Designing a minibinder against a DUF4286 family protein from Bacteroidota

Target sequence: MEVKESTANEMLYNVTVSIEPSLEPDWLLWMQTIHIPEVLKTQCFSRCVLSKVNGNEPNECTYSILYWAKDQVALNHYFNTYAEELQQQHKLRYDGNFVAFRTTMDLINTILA

Starting binder sequence: GRATPDIHLPNDRARITEEEFEELAERVAEAAENGADFVNISIGGTRIEVEPSARILRRWAERYGTSPAAAFLRLAPGAFALFLFAASLRRRR

Predicted structure:
């Protein structure tokens, strides 16, 4: 059984955020209950995985937010239509307290055990 | 910020050197101090957009007893995309 015909062209969009440790509980709650749901409501992405990065520094609070887009068209639509507003939403709340890194990747394969 | 600085390194090398990575970090920290909201980094065909903060970089620099650029480098190995650019901080044999 295969996923929709667009699986071969899937794109990944990763956002890595390092957040000030004192804000981590608030940021984590807001991300999970407000921001990530708002991103998914754009319908440009089908899935999101939020992971805490295990770092080498004490008190480092770094997270990966990984989104799946059906193809490059959906990903371009997100960046052209929604990204600025959603990035501003995050910035207005946490300005001065985070660094973010954003990149996209071609999904080559998902290999299951 | 008003302008989005682009940092572009040539795409004809398999990996960036430690010195190039440090220079990259210095340029990101400088762009943040100059008020840039975003910095685009391109190495070869790989693109990363950084949303820096001068305030957080200075705070981390004070916390770790270092410069804002060095503080940025401490977080870069945790950033999934930046590992791809560094390939490794080890020298290749």
């Amino acid at each position: 059984m295969e996923v929709k015909e667009s699986t071969a062209n899937e794109m990944l969009y990763n956002v890595t955020v390092s957040i000030e440790p004192s804000l981590e509980p608030d940021w984590l709650l807001w991300m999970q209950t407000i921001h990530i749901p708002e991103v998914l409501k754009t319908q440009c992405f089908s899935r999101c995985v939020l992971s805490k990065v295990n770092g080498n520094e004490p008190n480092e609070c770094t997270y990966s937010i990984l989104y799946w887009a059906k193809d490059q068209v959906a990903l371009n639509h997100y960046f052209n239509t929604y990204a600025e507003e959603l990035q501003q939403q995050h910035k207005l709340r946490y300005d001065g307290n985070f660094v973010a890194f954003r990149t996209t990747m071609d999904l080559i394969n998902t290999i299951l055990a | 910020g008003r302008a989005t600085p682009d940092i572009h390194l040539p795409n004809d090398r398999a990996r960036i050197t430690e010195e190039e990575f440090e220079e990259l970090a210095e340029r990101v920290a400088e762009a943040a101090e100059n008020g840039a909201d975003f910095v685009n980094i391109s190495i070869g065909g790989t693109r990363i957009e950084v949303e820096p903060s001068a305030r957080i970089l200075r705070r981390w620099a004070e916390r770790y007893g270092t410069s804002p650029a060095a503080a940025f480098l401490r977080l870069a190995p945790g950033a999934f995309a930046l590992f791809l650019f560094a390939a490794s901080l080890r020298r290749r044999r």

All structures and outcomes here are computed predictions, and none has been tested by experiment.

Round 1. Problem: Binder L75, in helix 3, only grazes target S18 and E60. What does the mutation L75Y do?
Solution: The modelled interface deteriorates, so the starting design stays. Tyrosine makes the same marginal contacts, while binder S53 leaves target G96 and binder R59 loses its hydrogen bond to target N97. The larger ring may shift the binder without adding useful packing.

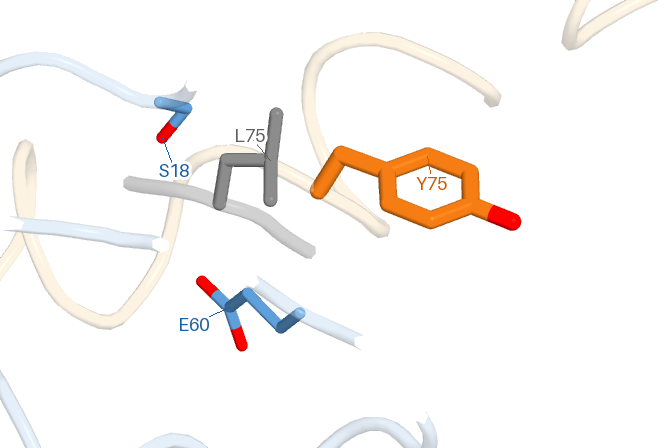
L75Y beside target S18 and E60, with the old side chain gray, the new one orange and target residues blue. Here and below, any dashes link polar atoms that lie close in one sampled model; a bond that most other predictions lack is treated as absent in the text.

Round 2. Problem: Binder E51, in strand 3, forms salt bridges with target K91 and R102, rests against F98 and pairs backbones with A100. Binder R55, in helix 2, touches target G96. How do E51I and R55E fare together with L75Q?
Solution: The variant ranks far lower and is dropped. It has no reliable bound position, so its contacts cannot be read. Removing the salt bridges may contribute, but no mutation is isolated.

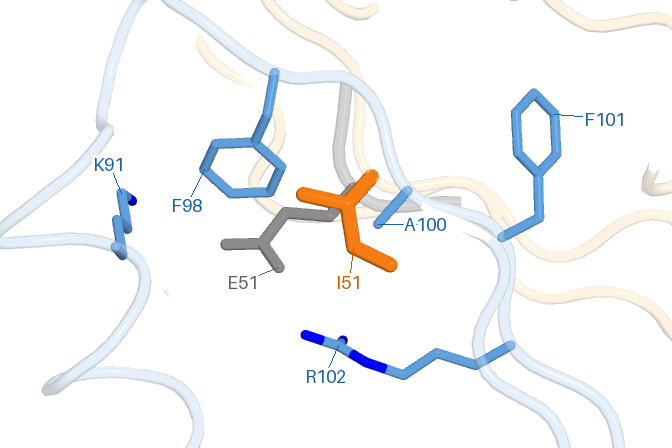
E51I with target K91, F98, A100 and R102.

Round 3. Problem: Binder P52, in the loop after strand 3, lightly brushes target F98 and V99. What follows from P52M?
Solution: It is predicted to boost binding and is carried forward. Binder M52 and I56 now pack against target V99, and binder W60 hydrogen-bonds to target E20, although binder E51 loses its bridge to target K91. A flexible, nonpolar side chain probably reaches the valine better than proline can.

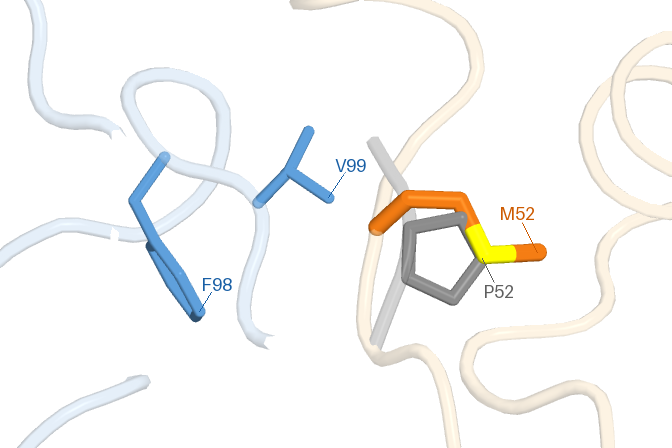
P52M with target F98 and V99.

Round 4. Problem: In helix 2, binder R55 pairs with target D95 and touches G96, while binder R59 pairs with target E20 and hydrogen-bonds to N97. In helix 3, binder F72 meets target F101. What happens with R55M, R59Y and F72L?
Solution: Predicted affinity is far lower, and the mutations are discarded. The binder cannot be placed with confidence. Losing two positive charges that face acidic residues is a plausible cause, though the smaller side chain at 72 could also matter.

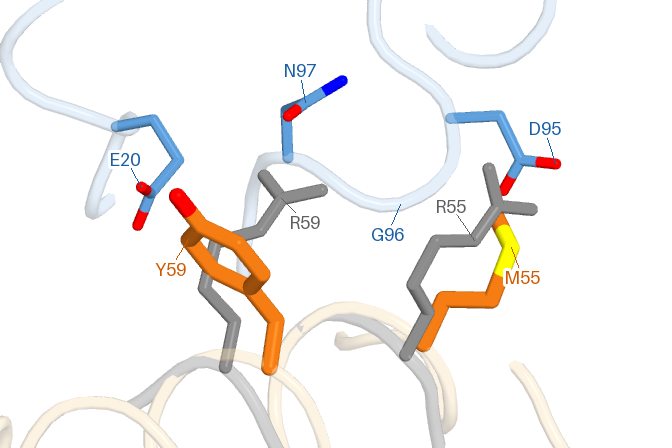
R59Y and R55M, laid onto the earlier design's pose, with target E20, D95, G96 and N97.

Round 5. Problem: Binder S53, a loop residue, makes only faint contact with target D95 and G96. How does S53L compare with the best design so far?
Solution: It ranks far lower, with no dependable binding geometry, so serine stays. Those faint contacts do not explain so large an effect. The loop may need a small or polar residue to hold its shape.

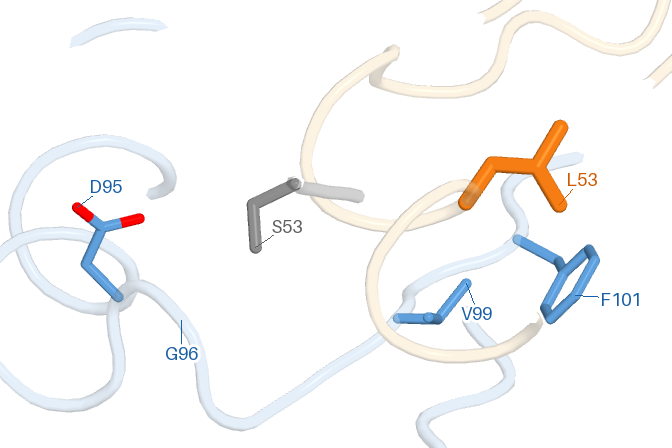
S53L, superimposed on the earlier design's pose, with target D95, G96, V99 and F101.

Round 6. Problem: Binder E51 contacts target F98, A100 and R102, and binder R59 contacts target E20 and N97. Binder L89, in a loop, has no lasting partner. What do E51H, R59K and L89F do?
Solution: They are predicted to diminish binding and are not kept. H51 retains the backbone pairing but trades the salt bridge with target R102 for a hydrogen bond, and binder E49 loses its bridge there too. K59 hydrogen-bonds to target G96 and N97 but leaves E20, while binder F89 stays unengaged. Weaker charge pairing is the likely cost.

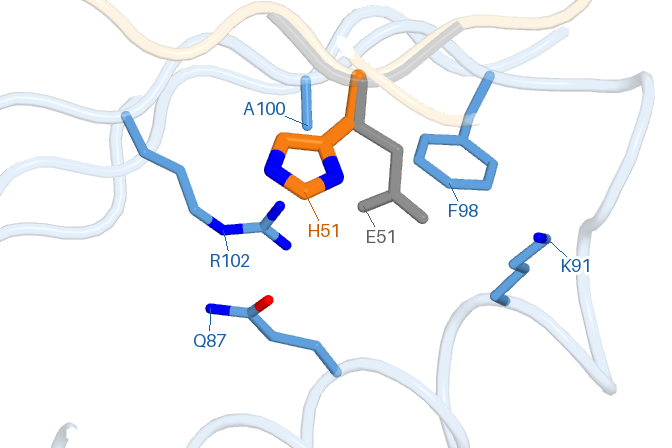
E51H with target K91, F98, A100 and R102.

Round 7. Problem: Binder F38, in strand 2, skims target Q87 and R102. Binder W60, in helix 2, lies against target S18 and V99 and hydrogen-bonds to E20. Binder P77, in helix 3, grazes target E60. How do F38Y, W60R and P77R fare?
Solution: The modelled interface improves, and all three are kept. Y38 hydrogen-bonds to target Q87. R60 hydrogen-bonds to target S18 and forms a salt bridge with E20, while binder R77 finds no stable partner. Binder E51 also regains target K91. The new polar contacts probably help, though the credit cannot be divided.

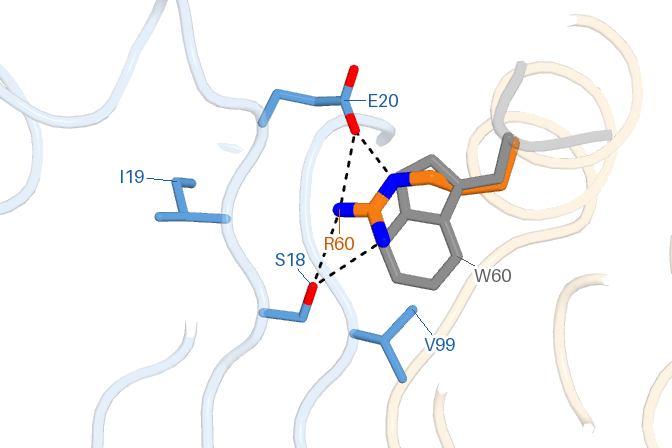
W60R with target S18, E20 and V99.

Round 8. Problem: Binder E49, in strand 3, holds target R102 by backbone pairing and a salt bridge. In helix 2, binder I56 nestles against target E20 and G96 through V99, and binder L57 brushes target V99. What comes of E49Y, I56Y and L57M?
Solution: The modelled interface deteriorates sharply, and the set is rejected. Y49 keeps the backbone pairing without the bridge, Y56 reaches target S18 but leaves G96, and M57 packs against target V99. Although other contacts form, binder Y38, I48 and E51 lose target Q87, F101 and K91, respectively. Extra bulk at 56 may displace the binder, compounding the lost charge.

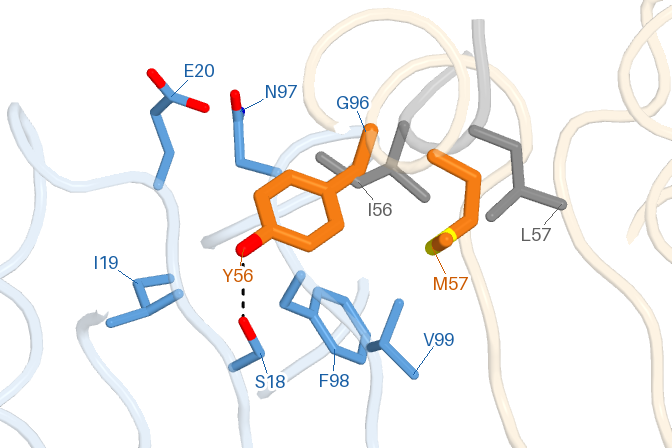
I56Y and L57M with target S18, E20 and G96 through V99.

Round 9. Problem: Binder E51 bridges to target K91 and R102, binder R55 contacts target D95 and G96, and binder Y64, in helix 2, hydrogen-bonds to target E60. What is the effect of E51D, R55N and Y64D?
Solution: Predicted affinity is lower, so the best design so far stands. D51 keeps glutamate's contacts, but N55 and D64 disengage, and the links from binder Y38 to target Q87 and binder R63 to target E20 disappear. The shorter side chains may lack reach, and target E60 could repel D64.

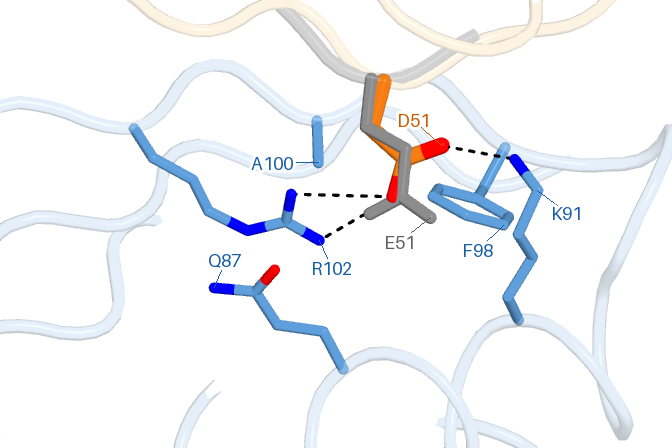
E51D with target Q87, K91, F98, A100 and R102.

Round 10. Problem: Binder D37, in a loop, forms a salt bridge with target K91. What does the charge reversal D37R do?
Solution: The ranking is essentially unchanged, and aspartate stays. Arginine pairs with target D95 instead, while binder Y38 gains a hydrogen bond to target K91. With both charges nearby on the target, one bridge apparently substitutes for another.

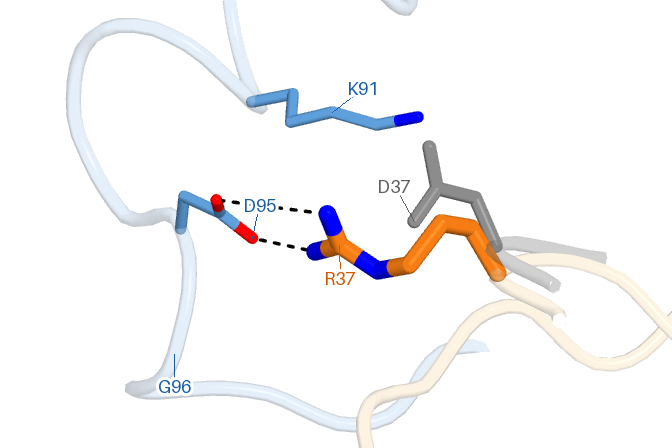
D37R with target K91, D95 and G96.

Round 11. Problem: Binder I56 sits against target E20 and G96 through V99. In helix 3, binder L75 now touches target V99, and binder F83 covers target N14, T103 and M105. How do I56T, L75I and F83N fare?
Solution: Predicted affinity is about the same, and none is adopted. T56 hydrogen-bonds to the target backbone at G96, N97 and F98. I75 touches both target V99 and F101, while N83 loses contact. Gains and losses may cancel.

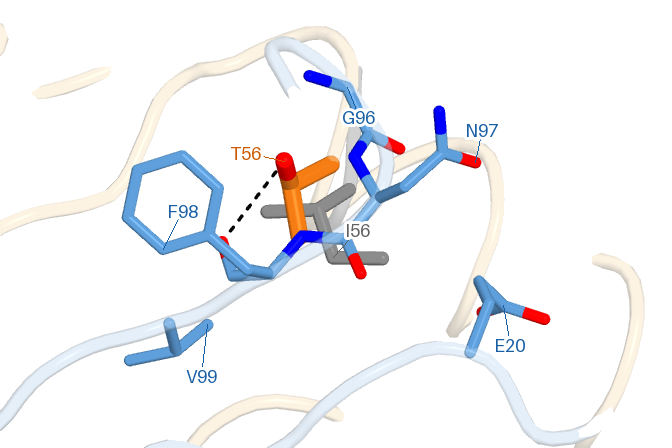
I56T with target E20 and G96 through V99.

Round 12. Problem: Binder R47, in strand 3, hydrogen-bonds through its backbone to target T103. What happens with R47A?
Solution: The modelled interface holds steady, and arginine is retained. Alanine makes the same backbone bond, which suggests that the side chain contributes little here.

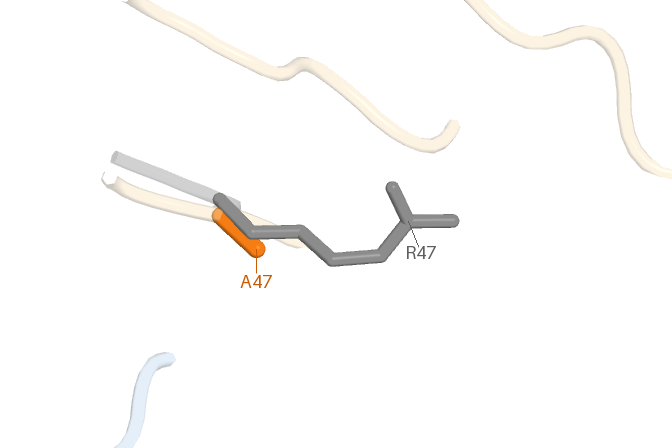
R47A, with no target residue near enough to be drawn.

Round 13. Problem: In helix 3, binder L75 meets target V99, binder G78 has no consistent contact, and binder F83 rests on target N14, T103 and M105. What do L75I, G78P and F83H do?
Solution: Together they are predicted to boost binding, and all are carried forward. I75 adds target F101, and P78 lightly touches target V53, N56 and T62. H83 gives up target M105 but still packs against N14 and T103, now hydrogen-bonding to N14. Binder R74 gains a salt bridge with target E60, and binder A79 meets target T16. The helix seems better seated, though no single mutation can be credited.

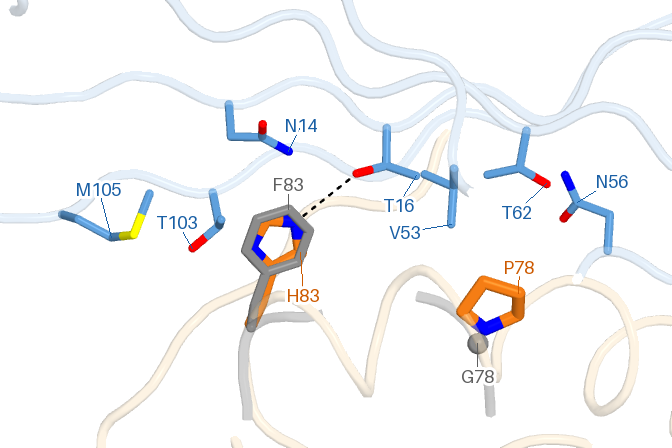
F83H and G78P with target N14, V53, N56, T62, T103 and M105.

Round 14. Problem: Binder V50, in strand 3, leans on target F101, and binder I56 on target E20 and G96 through V99. Binder L82, in helix 3, skims target T16, V53 and S64. What follows from V50Q, I56M and L82V?
Solution: The variant ranks far lower and is set aside. Q50 adds a hydrogen bond to the backbone of target R102, M56 exchanges target E20 and G96 for S18 and I19, and V82 disengages. Hydrogen bonds to target Q87, T103 and N14 vanish elsewhere. Longer side chains at 50 and 56 may disturb the overall fit.

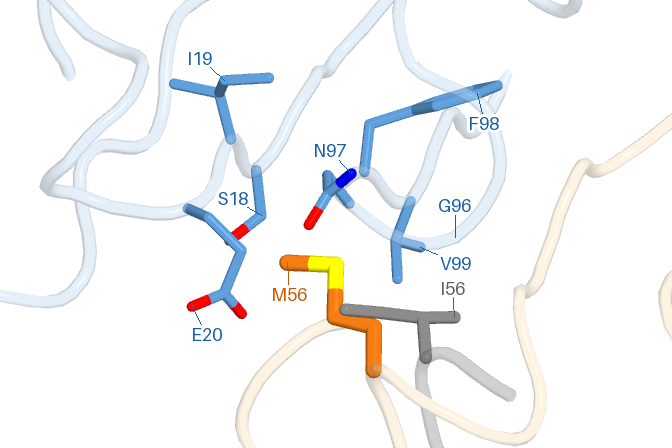
I56M with target S18, I19, E20 and G96 through V99.

Round 15. Problem: Binder Y64 both packs against target E60 and hydrogen-bonds to it. How does Y64W compare?
Solution: Predicted affinity hardly changes, so tyrosine remains. Tryptophan preserves the packing without the hydrogen bond, suggesting that an aromatic ring is enough here.

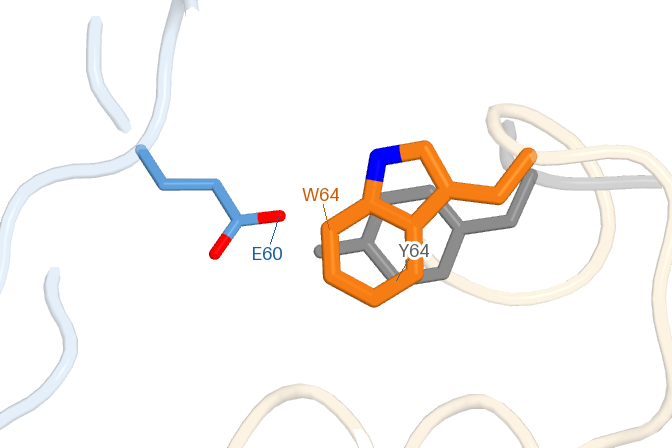
Y64W beside target E60.

Round 16. Problem: Binder E51 bridges to target K91 and R102, touches F98 and pairs backbones with A100. What does E51D do alone?
Solution: It is predicted to diminish binding, and glutamate stays. Aspartate keeps these contacts, but binder D37, Y38 and R47 lose their links to target K91, Q87 and T103, respectively. Reaching the same partners with a shorter side chain probably pulls neighboring residues out of position.

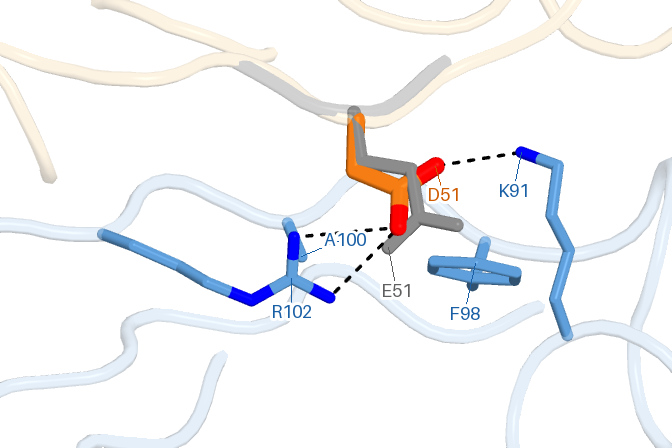
E51D with target K91, F98, A100 and R102.

Round 17. Problem: Binder D37 still pairs with target K91. What does D37R do now that helix 3 has changed?
Solution: It again ranks about level and is not adopted. Arginine bridges to target D95 but sits near the like charge of K91. Binder Y38 gains a hydrogen bond to target K91, while those to target T103 and N14 are lost. The changes appear to balance.

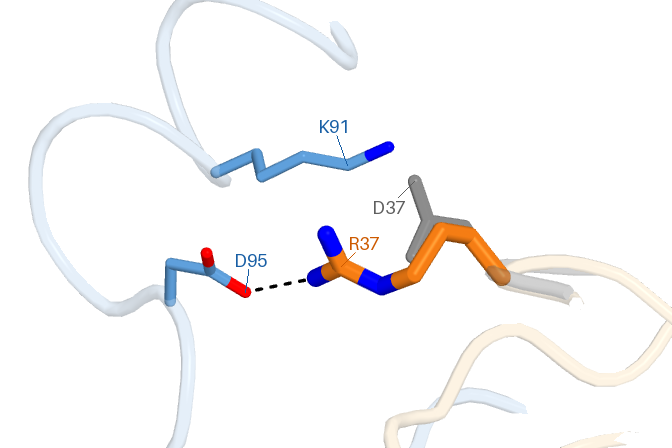
D37R with target K91 and D95.

The overall best design comes from round 13. It carries F38Y, P52M, W60R, L75I, P77R, G78P and F83H, has a confidently modelled interface, and ranks far higher than the start.

Final binder sequence: GRATPDIHLPNDRARITEEEFEELAERVAEAAENGADYVNISIGGTRIEVEMSARILRRRAERYGTSPAAAFLRIARPAFALHLFAASLRRRR

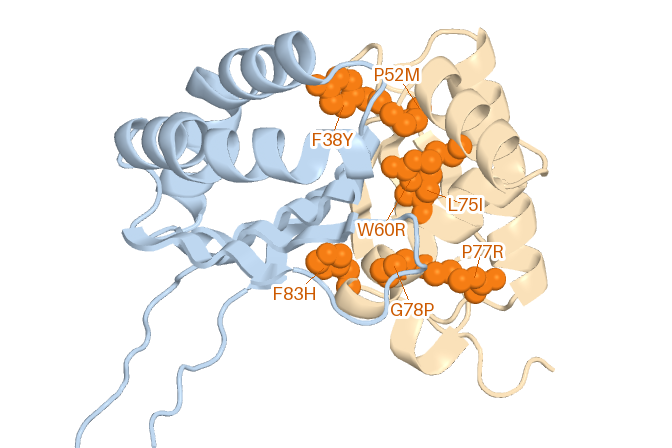
The final complex, with the target pale blue, the binder pale orange and side chains that differ from the start as orange spheres.

Against this target, the predictions favor a binder strand that pairs backbones with target A100 and R102, with glutamates at binder 49 and 51 facing target R102 and, for 51, also K91. Nonpolar side chains cover the neighboring surface: binder M52, I56 and I75 meet target V99, while binder I48, V50, F72, I75, A76, A79 and F80 surround target F101.

Around that center, the favored design places binder R60 and R63 by target E20, binder R59 by target G96 and N97, and binder R74 and an aromatic residue at 64 by target E60. Binder Y38 and H83 supply hydrogen bonds to target Q87 and N14. Binder position 37 accepts aspartate or arginine, and 47 tolerates alanine.

The predictions argue against shortening binder E51, or placing leucine at 53 or tyrosine at 75. Less certainly, because these mutations came in groups, they also disfavor longer or bulkier side chains at binder 56 and removing the arginines at 55 and 59.